Mutations in a minibinder against immunity protein Imm1

Target, Imm1 from Actinopolymorpha: MADEPERPPDRFVLAYGDGPEMAEVSNVEELDALLDRITGEARADQCPCGVHIRTEAEWDGPRMSLGIGRDFSYLTFMTWHVDGDLDPGKPTEWWCGNDRGEIPAHRGIPVQTAREAAREFVRTGDLPTNVAWADNEASP

Starting binder, 68 residues: SKKELIKEIKKLLKQIKNIEPKALFWDDVSGRLKLYFRDDGEFYIFSGKDEDEFKDLIKYLKEKLKNQ

Backbone model:
């Protein structure tokens, strides 16, 4: 009986920066290295930003976003978001490409929590389970 | 509605041969629809906030579809 083939890793595409840059990762180690680099760039440029993650196969498929470049993050998946209590007492400014926007104050979460969710998404392709999701009915 | 317009945009994008979509999503930070795509190898960004901008994109995509 032939051995079962190793499951090929799913590929994921991260979109970030003002270009935007689009880069592929296939595993948690590559994800972490890329997120570390993006963090360094965002802090150096004083330009905290959203990083959007989807499977490579589906340009319109399930998508996660997280905030990078501050001492805290935010986290969304499709129309869902995470409420948190790590906030600065006011909405926080973030960038997506050349567009500035704000995340409500009560949605701040620890950076490590957001990054663990991203790791789980890259491992499974599914909604992360380490956080409690709330539906943002205002999103289309 | 925005949901209906986004659905139509997805449908059109799947029919146009010379457009290669790279990402289509609603960005909760900026409150904008983002579409990243290549058209004949050149990279373009759509970033729109309201239904009129979505309708302009739809008009553009319909012309692309019509001319292929």
């Amino acid at each position: 009986m032939a051995d079962e083939p190793e499951r090929p890793p799913d590929r994921f595409v991260l979109a970030y920066g003002d270009g935007p840059e689009m880069a592929e990762v296939s595993n948690v180690e590559e994800l972490d290295a890329l997120l570390d680099r993006i963090t360094g760039e965002a802090r150096a440029d004083q330009c905290p930003c959203g990083v959007h993650i989807r499977t490579e196969a589906e340009w319109d498929g399930p998508r996660m976003s997280l905030g990078i470049g501050r001492d805290f993050s935010y986290l969304t998946f499709m129309t869902w978001h995470v409420d948190g209590d790590l906030d600065p007492g006011k909405p926080t400014e973030w960038w997506c490409g050349n567009d500035r926007g704000e995340i409500p104050a009560h949605r701040g979460i620890p950076v490590q929590t957001a990054r663990e969710a991203a790791r789980e998404f890259v491992r499974t392709g599914d909604l992360p389970t380490n956080v409690a999701w709330a539906d943002n009915e205002a999103s289309p | 509605s925005k949901k209906e317009l986004i659905k139509e945009i997805k449908k059109l994008l799947k029919q146009i041969k010379n457009i290669e979509p790279k990402a289509l999503f609603w960005d909760d930070v900026s409150g904008r629809l983002k579409l990243y795509f290549r058209d004949d190898g050149e990279f373009y960004i759509f970033s729109g906030k309201d239904e009129d901008e979505f309708k302009d994109l739809i008009k553009y995509l319909k012309e692309k579809l019509k001319n292929q």

The site spans several strands and loops of Imm1. The binder's first helix lies against target W59, D60 and the C-terminal P140, and its first strand runs past target R54, W59, R63 and H52. The following loop reaches target G101 to I103, the second strand faces target C96 and D99, and the second and third strands cover target P20.

All structures and outcomes here are computed predictions, and no binding has been measured. Each trial mutates the parent sequence, meaning the best design up to that point.

Trial 1. The mutation is S to T at position 30, in the binder's loop, where serine only grazes target D99, R100 and G101. In this mutant, predicted target binding is enhanced. T30 rests against target D99 and R100, probably because its extra methyl group closes a small gap. The mutation is carried forward.

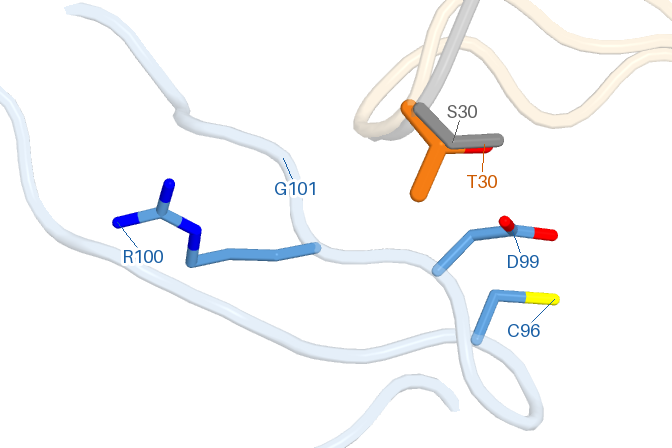
S to T at position 30, with the old side chain in gray, the new one in orange, and target C96, D99, R100 and G101 in blue. Dashes in these pictures mark polar contacts in a single prediction; the discussion ignores those that don't recur across predictions.

Trial 2. P to Q at position 21 replaces a first-strand proline that leans on target W59. Seemingly, the variant's affinity is far lower than the parent's in the prediction, and the mutation is dropped. The binder cannot be placed reliably, so its new contacts are unknown. The rigid proline ring may both shape the strand and suit the flat face of the tryptophan.

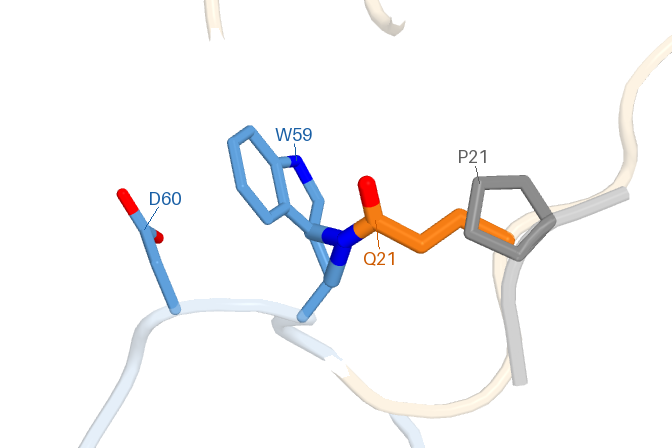
P to Q at position 21, with target W59 and D60.

Trial 3. W to M at position 26 changes a first-strand residue that lies against target P140. Versus the parent sequence, the variant is predicted to be much the weaker binder, so W26 stays. Methionine only brushes target R63, while binder K2 and I6 lose target P140 and binder D28 loses its hydrogen bond to target S139. The broad aromatic ring may hold the target's tail where these residues can reach it.

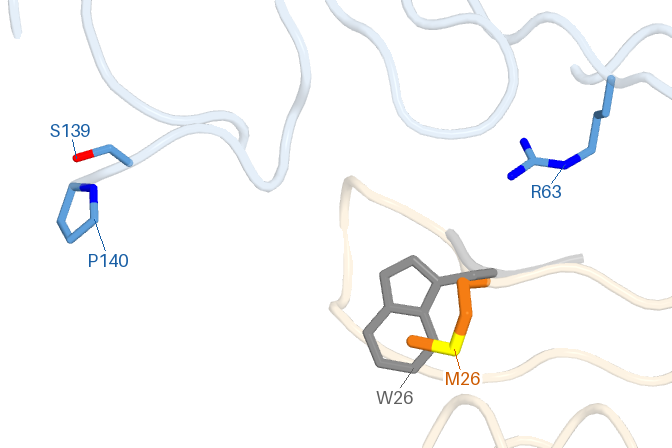
W to M at position 26, with target R63, S139 and P140.

Trial 4. K to R at position 14 is paired with D to Q at position 28. In the first helix, K14 touches target W59 and forms a salt bridge with target D60; in the loop, D28 pairs with target R107 and hydrogen-bonds to target S139. The variant is expected to gain affinity, and both mutations enter the parent sequence. R14 keeps the lysine's contacts. Q28 switches partners, touching target T76 and hydrogen-bonding to target N136 and the backbone of target M78 and W80. The longer amide, which can both donate and accept hydrogen bonds, may suit this spot, but neither mutation is tested alone.

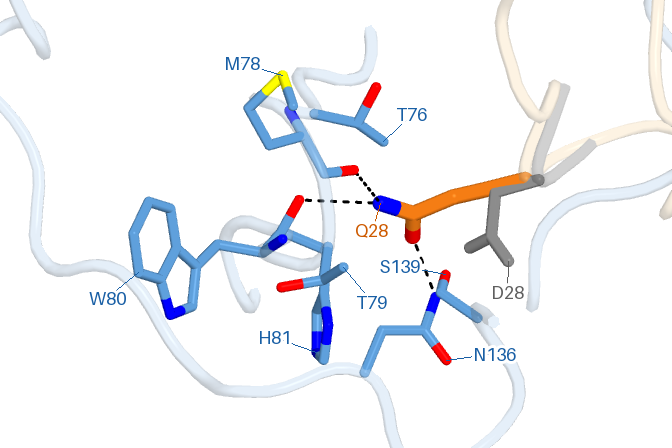
D to Q at position 28, with target T76, M78, W80, N136 and S139.

Trial 5. W to K at position 26 comes with K to R at position 34. Binder W26 contacts target S139 and P140, while K34, in the second strand, touches target C96, hydrogen-bonds to its backbone and pairs with target D99. Incorporating both is predicted to reduce affinity sharply, and neither is kept. R34 preserves the lysine's interactions, but K26 finds no lasting partner, and binder K2 and I6 again lose target P140. The resemblance to trial 3 points to the missing tryptophan, without clearing R34.

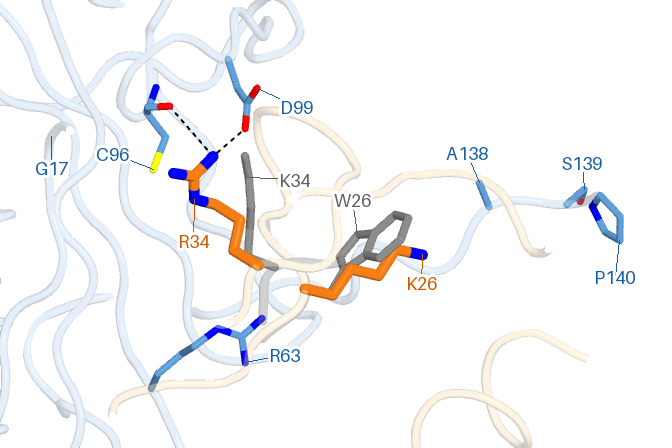
W to K at position 26 and K to R at position 34, with target C96, D99, S139 and P140.

Trial 6. The mutations are K to V at position 3 and V to R at position 29. In the first helix, K3 touches target P140; in the loop, V29 sits among target Y74, W94, G101 and I103 and shares a backbone hydrogen bond with target E102. Modelled target binding is greatly diminished, and the pair is discarded. No dependable complex emerges. A long, charged arginine may fit poorly in the valine's largely hydrophobic niche, though position 3 could also contribute.

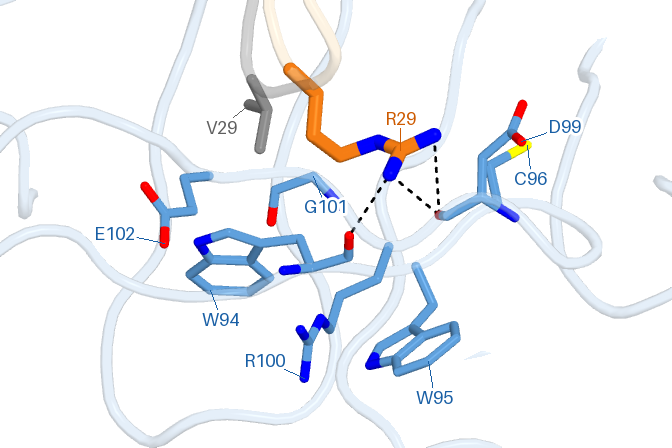
V to R at position 29, with target W94, C96, G101 and E102.

Trial 7. R to K at position 32 and Y to H at position 36 both alter the second strand, where R32 forms a salt bridge with target D99 and Y36 covers target P20. The variant's computed affinity appears far lower than that of the parent sequence, which stands. Both new residues keep the old partners, but binder K22, F25 and T30 lose contact with target M22, C96 and R100, respectively. A subtle shift is possible; the contacts at the mutated positions do not explain the loss.

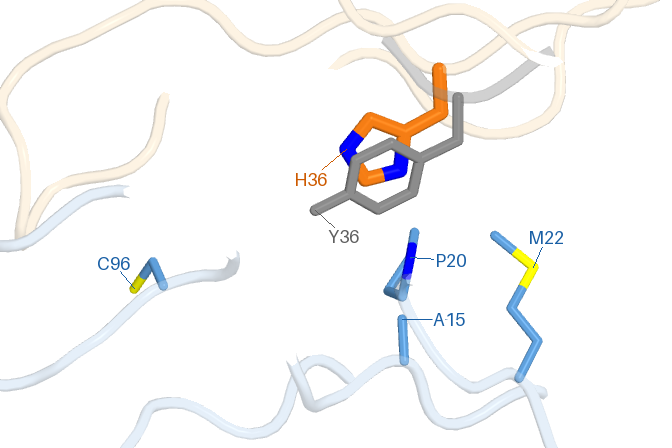
Y to H at position 36, with target A15, P20, M22 and C96.

Trial 8. K to G at position 34 removes the side chain that links the backbone of target C96 with the carboxylate of target D99. Versus the parent sequence, the modelled variant is probably a far weaker binder, and it is set aside. Glycine makes no stable contact, and binder K22, F25 and R32 lose some of their packing. The lysine seems to anchor this area, and glycine may also loosen the strand.

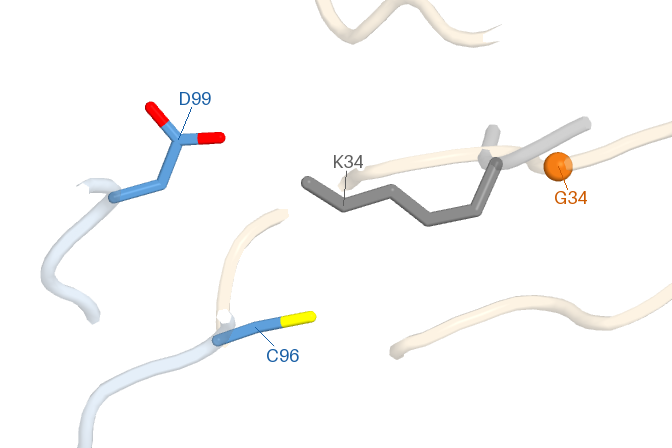
K to G at position 34, with target C96 and D99.

Trial 9. K to L at position 22 changes a first-strand residue that touches target M22 and hydrogen-bonds through its backbone to target R54. The variant is expected to keep roughly the affinity of the parent sequence, which remains in place. Leucine makes the same contacts, suggesting that the backbone and an aliphatic stretch matter more here than charge.

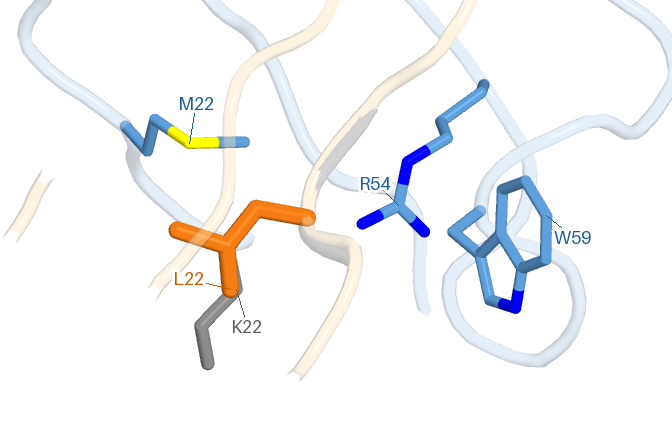
K to L at position 22, with target M22, R54 and W59.

Trial 10. Y to K at position 44 replaces a third-strand residue with no persistent target contact. Incorporating it is predicted to leave affinity about the same, and it is not adopted. Lysine does not engage the target either, which likely explains the tolerance.

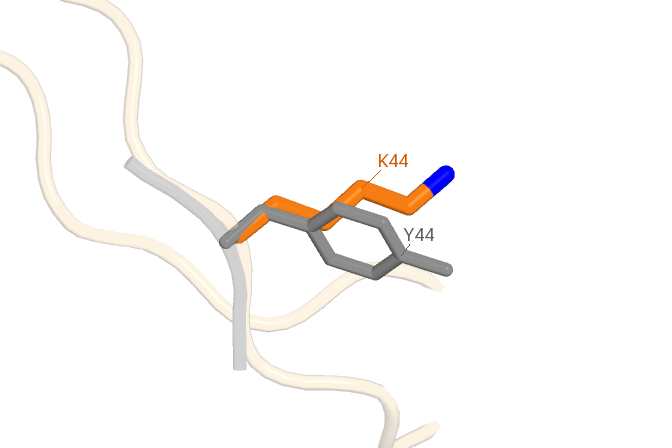
Y to K at position 44, with no target residue near enough to draw.

Trial 11. F to Y at position 25 adds a hydroxyl to a first-strand ring lying against target H52, R63 and C96. In this mutant, predicted target binding is strongly diminished, so F25 stays. Tyrosine keeps target H52 and R63 but loses C96, and binder T30 and K34 lose packing on target R100 and C96, respectively. There may be too little room for a polar group at the ring's tip.

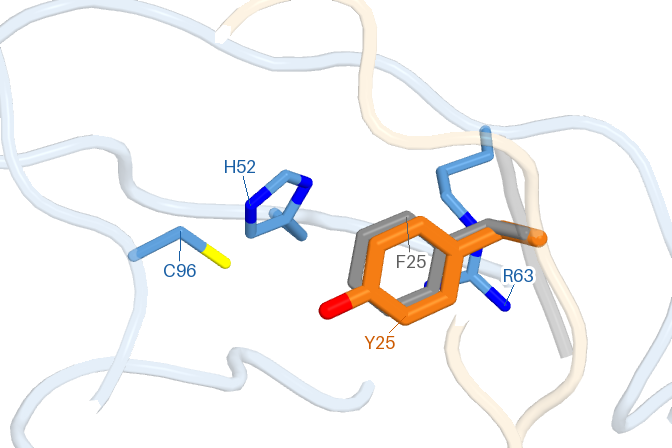
F to Y at position 25, with target H52, R63 and C96.

Trial 12. I to N at position 6 accompanies Q to L at position 28. In the first helix, I6 touches target P140, while binder Q28 hydrogen-bonds to target M78, W80 and N136. The variant's predicted affinity is far lower than the parent's, and neither mutation is retained. N6 has no settled contact, and L28 touches target T76 and T79 without the amide's hydrogen bonds. Binder K10 gains a salt bridge to target D60, but binder L24 loses its backbone bond to target W59. Either reversal of polarity could be responsible.

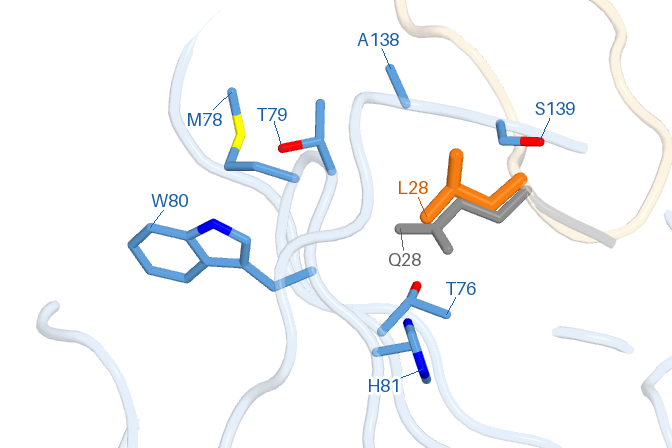
Q to L at position 28, with target T76, M78, T79 and W80.

Trial 13. D to P at position 27 changes the end of the first strand, where aspartate touches target C96. Versus the parent sequence, the variant is computed to be much the weaker binder and is dropped. Its position on the target is uncertain. Proline lacks a backbone NH and restricts the chain, so it may distort the entry into the loop.

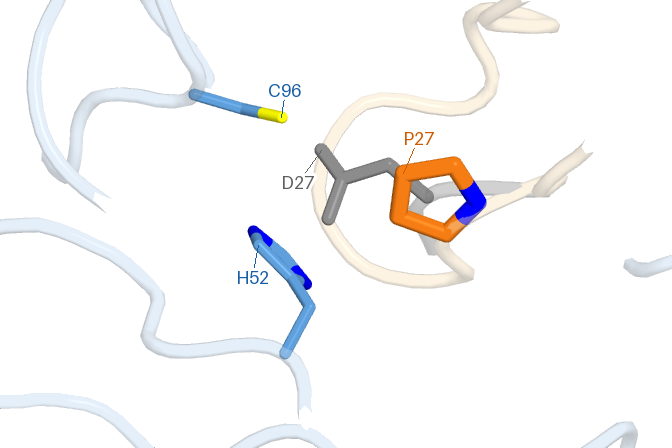
D to P at position 27, overlaid on the parent's pose, with target H52 and C96.

Trial 14. K to H at position 10 and L to W at position 13 both fall in the first helix. K10 lightly touches target W59 and D60, and L13 rests on target W59. The variant is expected to lose much of its affinity, leaving the parent sequence unchanged. No trustworthy binding arrangement is found. A bulky tryptophan may crowd target W59, but the two effects cannot be separated.

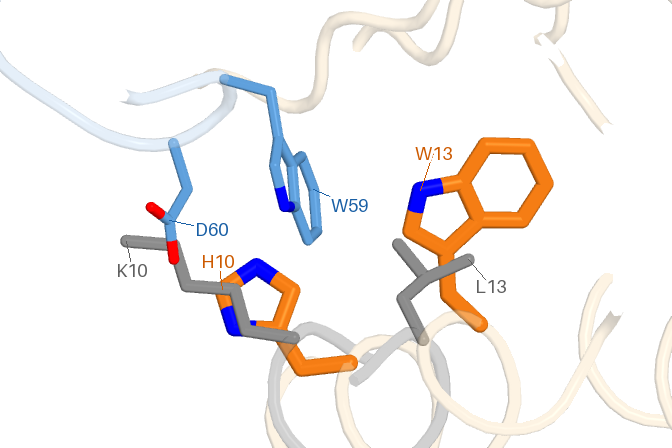
K to H at position 10 and L to W at position 13, with target W59 and D60.

Trial 15. K to E at position 34 reverses the charge of the residue bonded to target C96 and D99. Incorporating it is predicted to reduce affinity greatly, so K34 stays. Glutamate loses those bonds and puts a negative charge beside target D99, and new contacts elsewhere, including a hydrogen bond from binder D27 to target H52, do not compensate. Together with trial 8, this suggests a need for a positively charged hydrogen-bond donor.

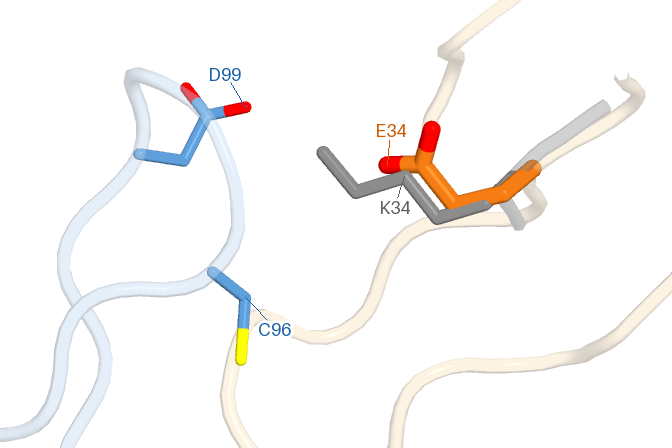
K to E at position 34, with target C96 and D99.

Trial 16. F to P at position 43 replaces a third-strand ring that lies on target P20. Computed target binding is severely diminished, and the mutation is discarded. The complex is too uncertain for contacts to be read. Proline removes the aromatic surface and probably also disturbs the binder's sheet.

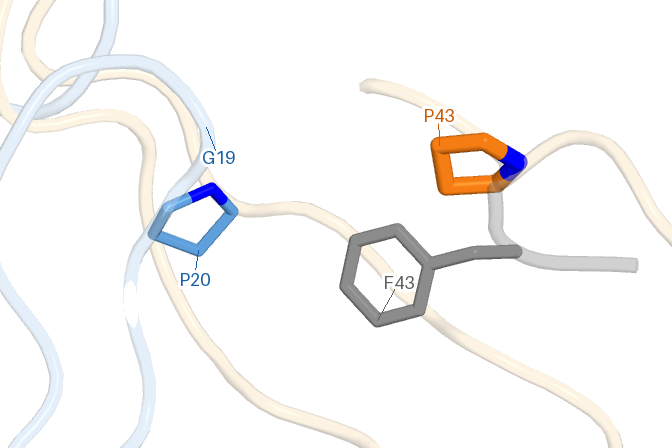
F to P at position 43, overlaid on the parent's pose, with target G19 and P20.

Trial 17. A to V at position 23 is combined with L to N at position 24, both in the first strand. A23 just reaches target M22, R54, W59 and R63, while L24 lies against target W59 and shares a backbone hydrogen bond with it. Seemingly, the variant's modelled affinity is far lower than the parent's, and the pair is dropped. No reliable placement results. Asparagine may give up a hydrophobic contact, or valine may fit poorly beside the arginines.

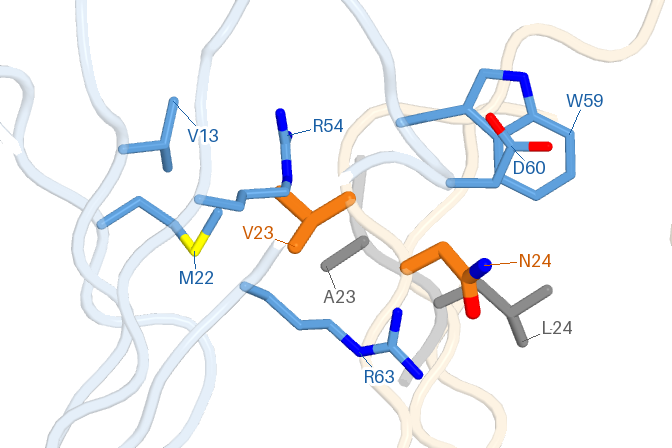
A to V at position 23 and L to N at position 24, with target M22, R54, W59 and R63.

Trial 18. A to D at position 23 changes the same alanine, with its faint contacts to target M22, R54, W59 and R63. Versus the parent sequence, the variant is predicted to be the stronger binder, and the mutation is kept. D23 touches target M22 and forms salt bridges with target R54 and R63. Binder L24 also gains contact with target D60, while binder W26 loses target S139. The gain likely comes from giving the neighboring arginines a complementary charge.

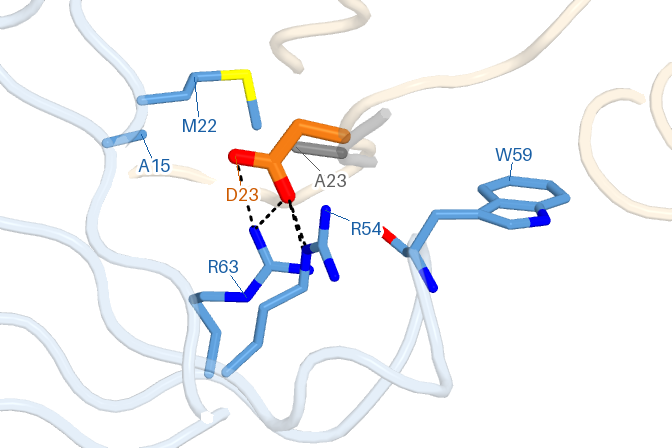
A to D at position 23, with target A15, M22, R54, W59 and R63.

The best design overall is the variant from trial 18: SKKELIKEIKKLLRQIKNIEPKDLFWDQVTGRLKLYFRDDGEFYIFSGKDEDEFKDLIKYLKEKLKNQ

It carries K to R at position 14, A to D at position 23, D to Q at position 28 and S to T at position 30. It is predicted to bind far better than the starting binder, and its interface is modelled with confidence.

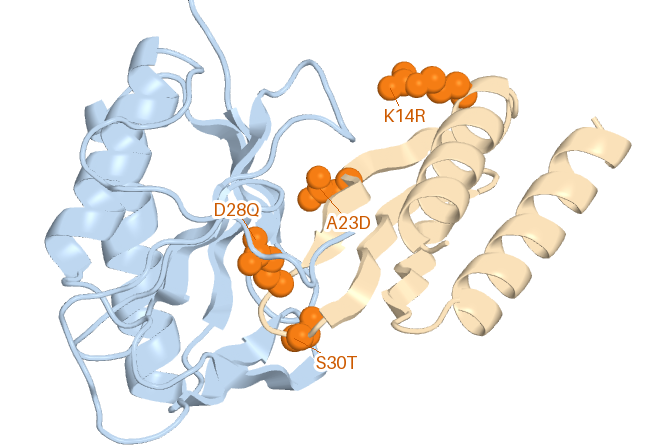
The final complex, with the target in pale blue, the binder in pale orange and the side chains that differ from the start as orange spheres.

Against Imm1, the predictions favor matched charges: an acid at binder position 23 for target R54 and R63, and a positive side chain at position 34 for target D99 and the backbone of C96. In the binder's loop they favor threonine at 30. Glutamine at 28, with its hydrogen bonds to target M78, W80 and N136, is favored jointly with arginine at 14, opposite target D60.

They also favor closely fitted rings on the binder: proline at 21 against target W59, phenylalanine at 25 against target H52, R63 and C96, and tryptophan at 26 against target P140. Binder I6, L13, L24, V29, Y36 and F43 supply further nonpolar contact and appear worth keeping, though the evidence comes from paired mutations or a proline substitution. Leucine at 22 and lysine at 44 are tolerated. The changes to avoid, by these predictions, are glycine or an acid at 34, glutamine at 21, a hydroxyl on the ring at 25, a flexible chain at 26, and proline at strand positions 27 and 43.